The target was the signal recognition particle 54 kDa protein from Archaea.

Target sequence: MVKDDQLEQQEERMERWRYVIQSMTKEEKADPDIINASRVKRIARGSGWPEHEVKELLKAYKNSKTMMKASKGRQLQGMLRKMGL

Starting nanobody, numbered sequentially along the chain: QVQLQESGGGLVQAGGSLRLSCAASGSLSLGLLSGWYRQAPGKEREFVAAISHRGDIAYADSVKGRFTISRDNAKNTVYLQMNSLKPEDTAVYYCAVLSLSPGADLYWGQGTQVTVSS

Structure prediction before any mutation:
């Protein structure tokens, strides 16, 4: 079933992102926009995942912000926070 | 080529109902977050509703209680049931998907027109 394979891949990425997030400072978690290339290297080393995974997490964060630009309510923001974004 | 295809738009009288569908095709799944946005002439695009891969749901205040979002992962499709439609709901409705695979990308559909007459 196509659904199961695709969901598994996304869940596996989300699990890798748990480790990436654990390696972020409190400030970085509160405002991922401060994460420059030097911080990406440190986070990758701390998490045990490649820099590519850190950059993908940051891309997901940026894209979630794009989705929020069109929102006037706090409900979407809360939902994205539950997802780690 | 990955695509989102909206359907179900049309002309309806105020108080009526429409059901929008958005099917993801190719290798694209419905992703982390699937949702609906709308844009009326002369206005900015606005959020309508979203549903996460875990089933969490968010609505814009203006549609809460009238619209229901759902997703069918087996069909790779997200739905928007629109009840008690008002002329103010007239807009082009766009499907959006935030996918995590292969990359963490945001995809948009081409839009479907919804027109609500008095």
């Amino acid at each position: 079933m196509v659904k199961d394979d695709q969901l598994e891949q996304q869940e596996e990425r989300m699990e890798r992102w748990r480790y990436v997030i654990q390696s972020m400072t409190k400030e970085e978690k509160a405002d991922p926009d401060i994460i420059n290339a030097s911080r990406v290297k440190r986070i990758a080393r701390g998490s045990g995942w490649p820099e590519h995974e850190v950059k993908e997490l940051l891309k997901a964060y940026k894209n979630s912000k794009t989705m929020m630009k069109a929102s006037k309510g706090r409900q979407l923001q809360g939902m994205l926070r539950k997802m780690g974004l | 080529q990955v695509q989102l295809q909206e359907s179900g738009g049309g002309l309806v009288q105020a108080g009526g109902s429409l059901r929008l569908s958005c099917a993801a095709s190719g290798s694209l799944s419905l992703g982390l977050l699937s949702g609906w946005y709308r844009q009326a002439p002369g206005k900015e695009r606005e959020f309508v509703a979203a549903i996460s891969h875990r089933g969490d749901i968010a609505y814009a205040d203006s549609v809460k209680g009238r619209f229901t979002i759902s997703r069918d992962n087996a069909k790779n499709t997200v739905y928007l049931q629109m009840n008690s439609l008002k002329p103010e709901d007239t807009a082009v409705y766009y499907c959006a998907v935030l996918s995590l695979s292969p990359g963490a990308d945001l995809y948009w559909g081409q839009g479907t027109q919804v027109t609500v007459s008095s």

All structures and effects on binding were predicted by computation, and none was measured experimentally.

The first candidate carried L98Y in the binder's CDR3, and its predicted affinity was lower than that of the starting parent sequence. Leucine had rested against target N63 and M67. Tyrosine kept these neighbours, reached target L85 and hydrogen-bonded to the backbone of A60. The added contacts brought no net benefit, perhaps because the rigid ring was hard to accommodate.

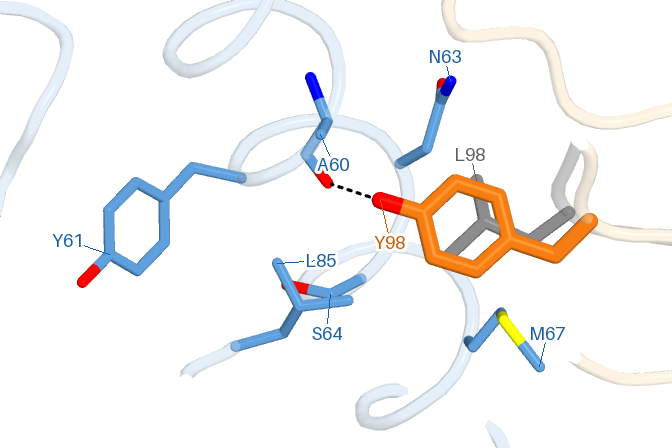
L98Y is shown near target A60, N63, M67 and L85, with the old side chain gray, the new one orange and target residues blue. Here and below, any dashes link polar atoms that lie close in one sampled model; the text follows the consensus of the predictions, so the two can differ.

The CDR2 swap A58I was predicted to be tolerated, with no gain, and was not carried forward. Isoleucine extended alanine's contact with target Q75 to M79, but binder Y59 lost its backbone hydrogen bond to Q75. The hydrophobic gain and polar loss may have cancelled.

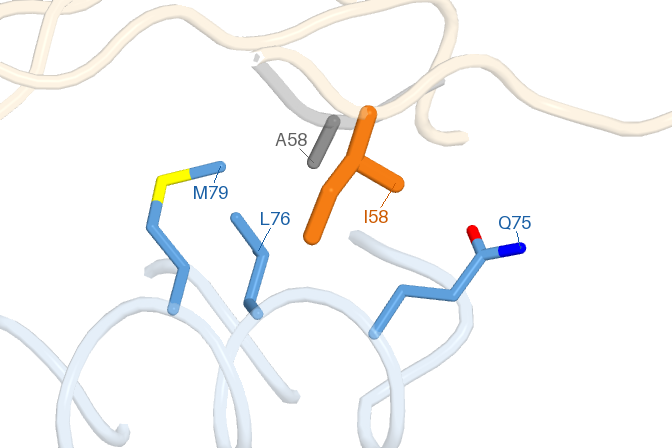
A58I is shown beside target Q75, L76 and M79.

With S99L in CDR3, predicted affinity was essentially unchanged, and serine was kept. Both side chains only grazed target Q10, so leucine probably buried little of its hydrophobic surface. New contacts from binder S101 to target Q9 and from binder A104 to target K59 gave no evident advantage.

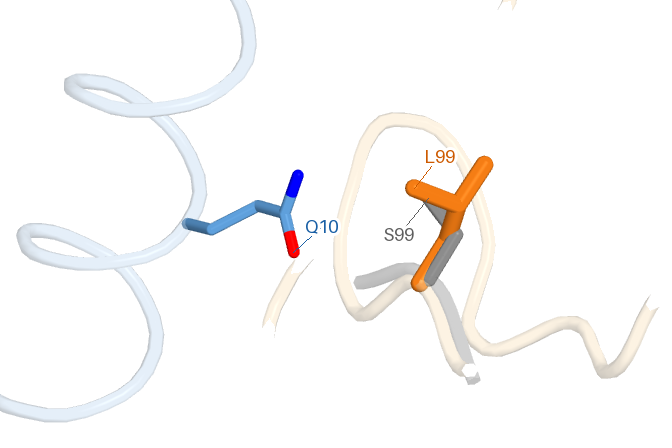
S99L is shown with target Q10.

A104P, also in CDR3, was predicted to impair binding severely. Alanine had nestled against target W17 and A60, with its backbone hydrogen-bonded to E56 and N63. The candidate could not be placed reliably on the target, leaving its contacts unknown. Proline lacks an amide hydrogen and restricts the backbone, either of which could have disrupted this arrangement.

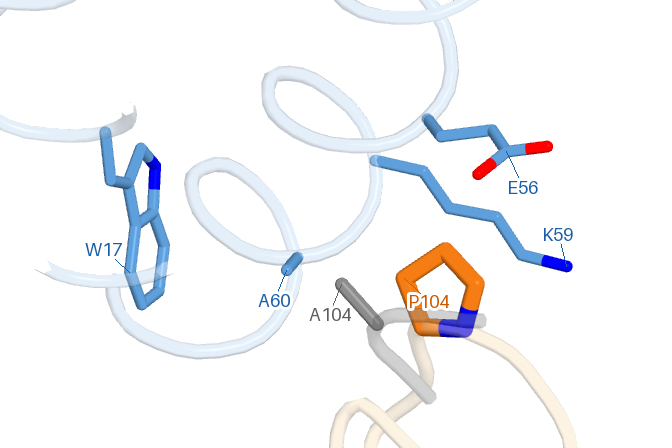
The A104P site is shown with target W17, E56, K59 and A60.

Predicted affinity decreased with the CDR3 swap P102G. The proline backbone had accepted a hydrogen bond from target R13, whereas glycine made no persistent contact. The ring may have held the loop in a shape that presented its carbonyl to the arginine.

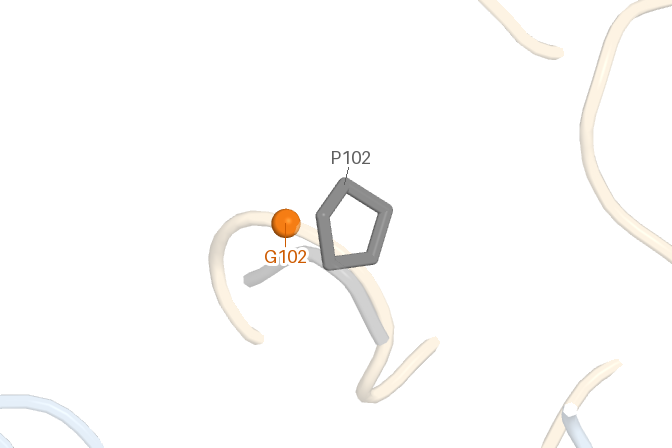
P102G is shown with no target residue near enough to draw.

The A104R candidate ranked worse than the parent sequence. Arginine stayed against target W17 and A60 and hydrogen-bonded to Q10, but lost the backbone bond to E56 and brought positive charge near R13. Binder S27, S29 and P102 also lost their hydrogen bonds to the target. Repulsion and bulk plausibly displaced both CDR3 and CDR1.

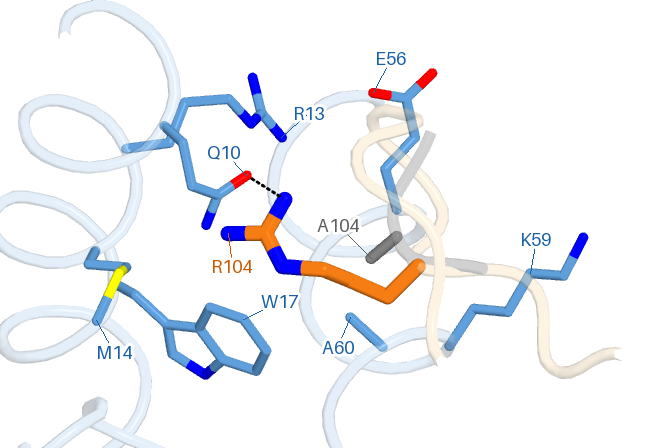
A104R is shown among target Q10, R13, W17, E56 and A60.

L100Y in CDR3 was predicted to be damaging. Leucine had lain against target Q10, M14 and W17, with a backbone hydrogen bond to R13. Tyrosine contacted only Q10 and R13 and lost that bond. Although binder R54 gained a salt bridge to target E11, the larger, more polar ring apparently suited the hydrophobic M14 and W17 patch less well.

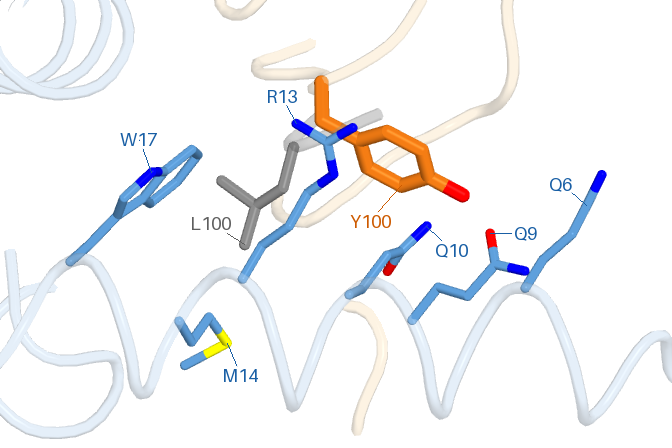
L100Y is shown with target Q10, R13, M14 and W17.

The L98F swap lowered predicted affinity. Phenylalanine kept target M67 and exchanged N63 for W17, A60 and L85, while binder Y37 lost its side-chain packing against M67. Since tyrosine had also ranked worse here, aromatic bulk was a likelier cause than the hydroxyl group.

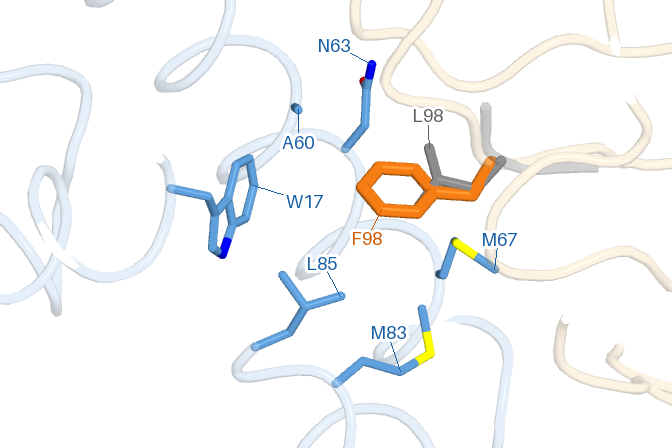
L98F is shown among target W17, A60, N63, M67 and L85.

For P102N, predicted affinity was lower than for the parent sequence. Like glycine, asparagine lost the backbone hydrogen bond to target R13 and found no lasting partner. The same loss with such different replacements supported a role for proline in shaping CDR3.

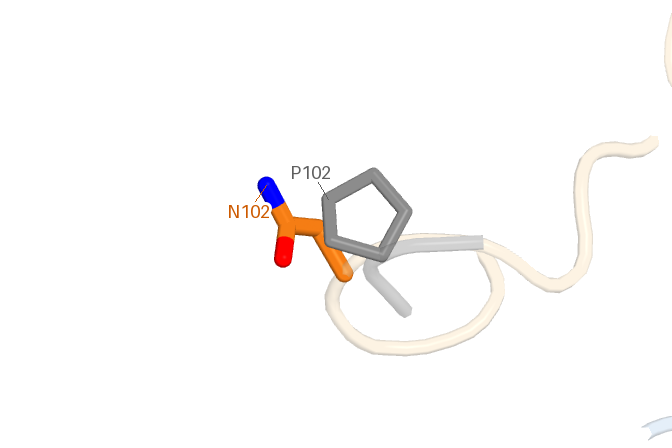
P102N is shown without target residues, as none lay close enough.

The CDR1 candidate L28A ranked about the same as the parent sequence and was not adopted. Leucine and alanine each made only marginal contact with target Q6, suggesting that the larger side chain had contributed little.

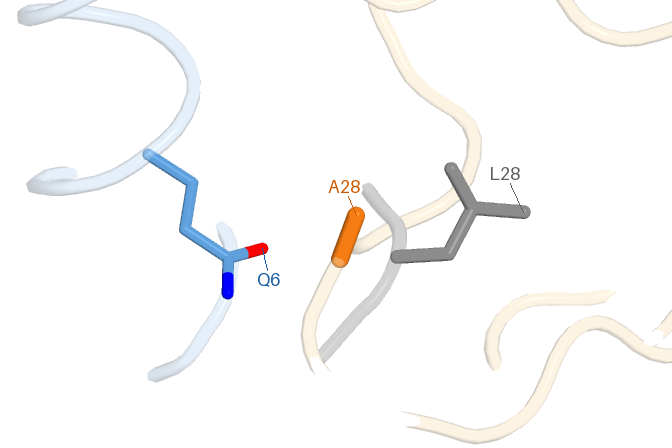
L28A is shown beside target Q6.

Predicted affinity increased with A58V in CDR2, and this candidate became the parent sequence. Valine retained target Q75 and reached M79, as isoleucine had, but preserved the hydrogen bond from binder Y59 to Q75. In the binder framework, R45 gained a backbone hydrogen bond with target S71, and E46 met target S71 and K72. The smaller branched side chain may have filled the space without disturbing its neighbours.

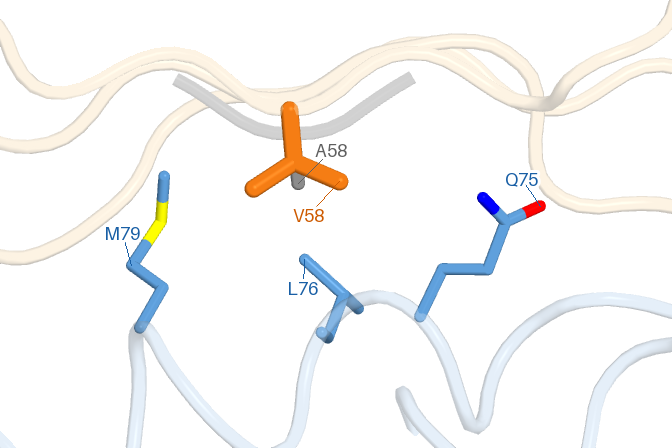
A58V is shown with target Q75, L76 and M79.

On this new parent sequence, S29P in CDR1 was predicted to impair binding. Serine's hydrogen bond to target Q10 gave way to proline packing against Q6. Binder L33 lost target M79, and binder R45 and E46 lost target S71. Removing the hydroxyl and stiffening the loop may have shifted how the whole nanobody sat.

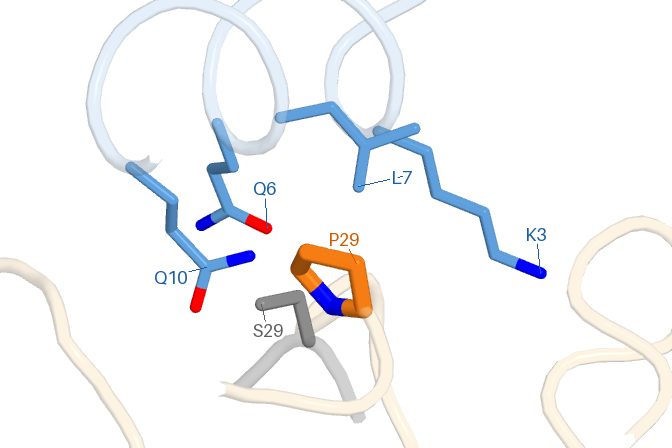
S29P is shown near target K3, Q6, L7 and Q10.

A104G decreased predicted affinity. Glycine preserved the backbone hydrogen bond to target N63 but lost the bond to E56 and the contacts with W17 and A60. Contacts elsewhere were both gained and lost. Taken with the proline and arginine swaps, this suggested that alanine offered a useful combination of a small hydrophobic group and a backbone free to hydrogen-bond.

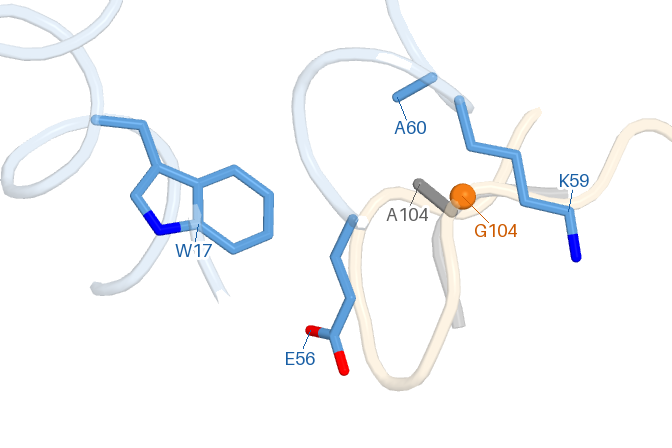
A104G is shown with target W17, E56, K59 and A60.

The CDR1 swap G31H was predicted to be advantageous and joined A58V in the parent sequence. Histidine, like glycine, merely brushed target Q10, so direct contact did not explain the gain. Nearby, binder L30 settled against target Q6 and Q10, and binder S29 traded its hydrogen bond to Q10 for a backbone bond to Q6. Replacing the flexible glycine may have favored a better-fitting loop conformation.

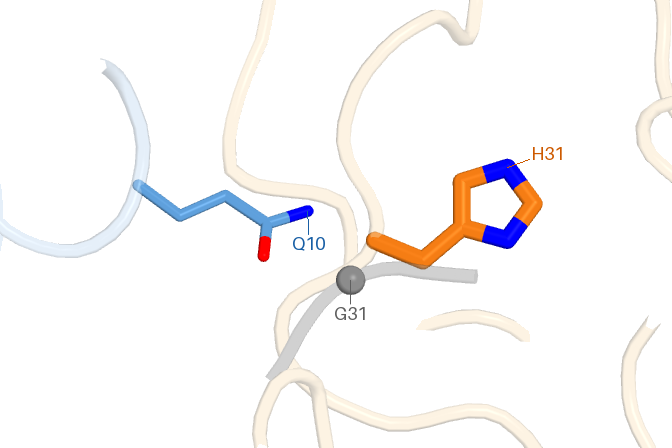
G31H is shown beside target Q10.

The neighbouring swap L30N ranked worse than the updated parent sequence. Leucine had lain along target Q6, Q9 and Q10, whereas asparagine scarcely reached Q6 and Q10, and the hydrogen bonds of binder S29 rearranged. Although glutamine is polar, its methylene groups offer a packing surface, which leucine probably covered better.

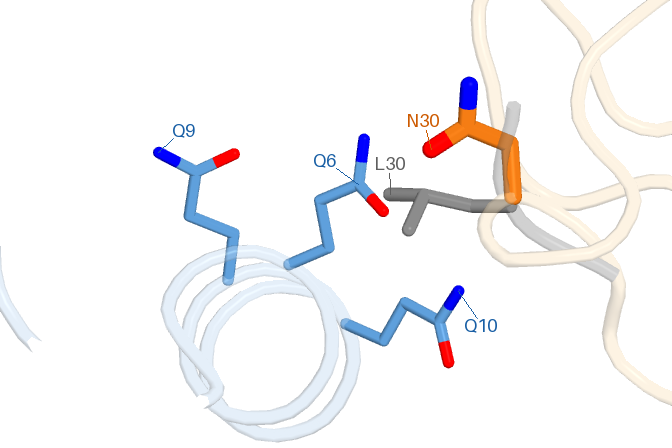
L30N is shown alongside target Q6, Q9 and Q10.

With S52A in CDR2, predicted affinity was lower. Both residues contacted target M79, but binder Y59 lost its backbone hydrogen bond to target Q75, while binder L98 gained contact with target S64. The local contacts did not explain the result, though the serine hydroxyl may have supported the shape of CDR2.

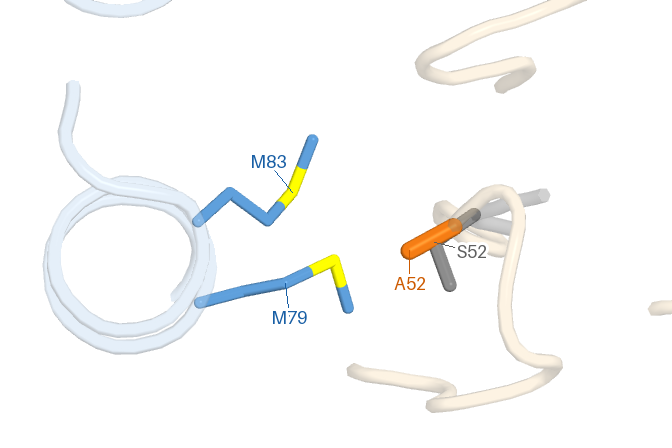
S52A is shown with target M79 and M83.

The CDR3 candidate L106Y ranked far worse than the parent sequence. Leucine had fitted against target N63, T66 and M67, but no dependable model of the complex emerged with tyrosine. The longer, rigid side chain may not have fitted against this helix, although there were no new contacts from which to judge.

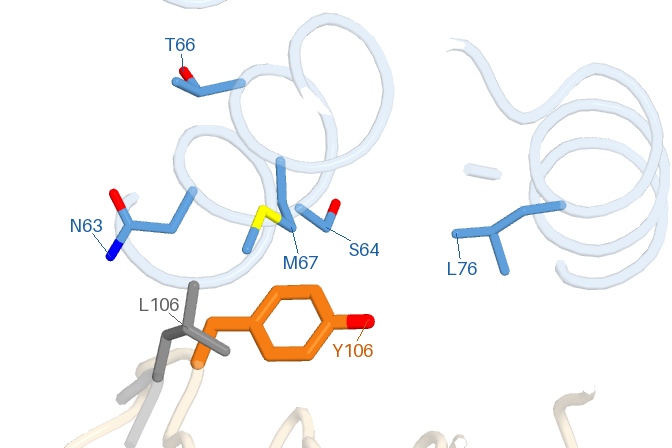
The L106Y site is shown near target N63, T66 and M67.

The best design overall combined A58V and G31H. It ranked far better than the starting nanobody, and its interface was predicted with moderate confidence.

Final sequence: QVQLQESGGGLVQAGGSLRLSCAASGSLSLHLLSGWYRQAPGKEREFVAAISHRGDIVYADSVKGRFTISRDNAKNTVYLQMNSLKPEDTAVYYCAVLSLSPGADLYWGQGTQVTVSS

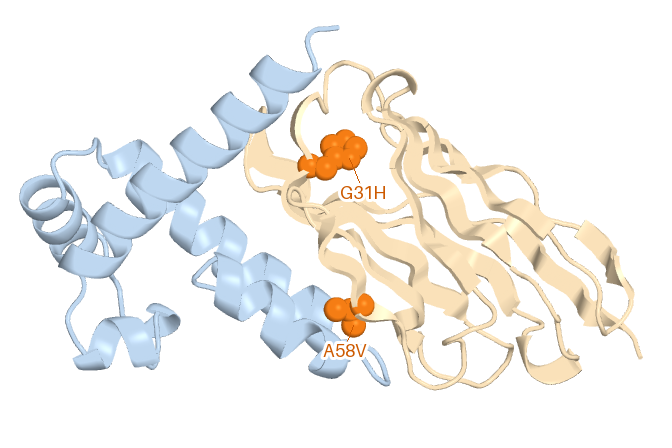
The final complex is shown with the target pale blue, the binder pale orange and the swapped side chains H31 and V58 as orange spheres.

Overall, the predictions favored a binder that met this target's methionine-rich helices with aliphatic side chains while preserving backbone hydrogen bonds. In CDR3, this meant leucines at 98 and 106 against target N63 and M67, leucine at 100 and alanine at 104 against target W17, and proline at 102, probably for loop shape. In CDR2, they favored valine at 58 against target Q75 and M79, serine at 52, and an intact hydrogen bond from binder Y59 to Q75. In CDR1, they favored serine at 29, leucine at 30 along the target's glutamines, and histidine over glycine at 31. Binder Y37 and F47 and the salt bridges from binder R54 and D105 to target E11 and K59 also formed part of the modelled interface, but were never varied.

The swaps at binder positions 28 and 99 made little difference. The predictions disfavored the aromatic replacements at 98, 100 and especially 106, proline at 29 and especially 104, and arginine at 104 near target R13. They also disfavored removing the methyl group at 104, the ring at 102 or the hydrophobic side chain at 30.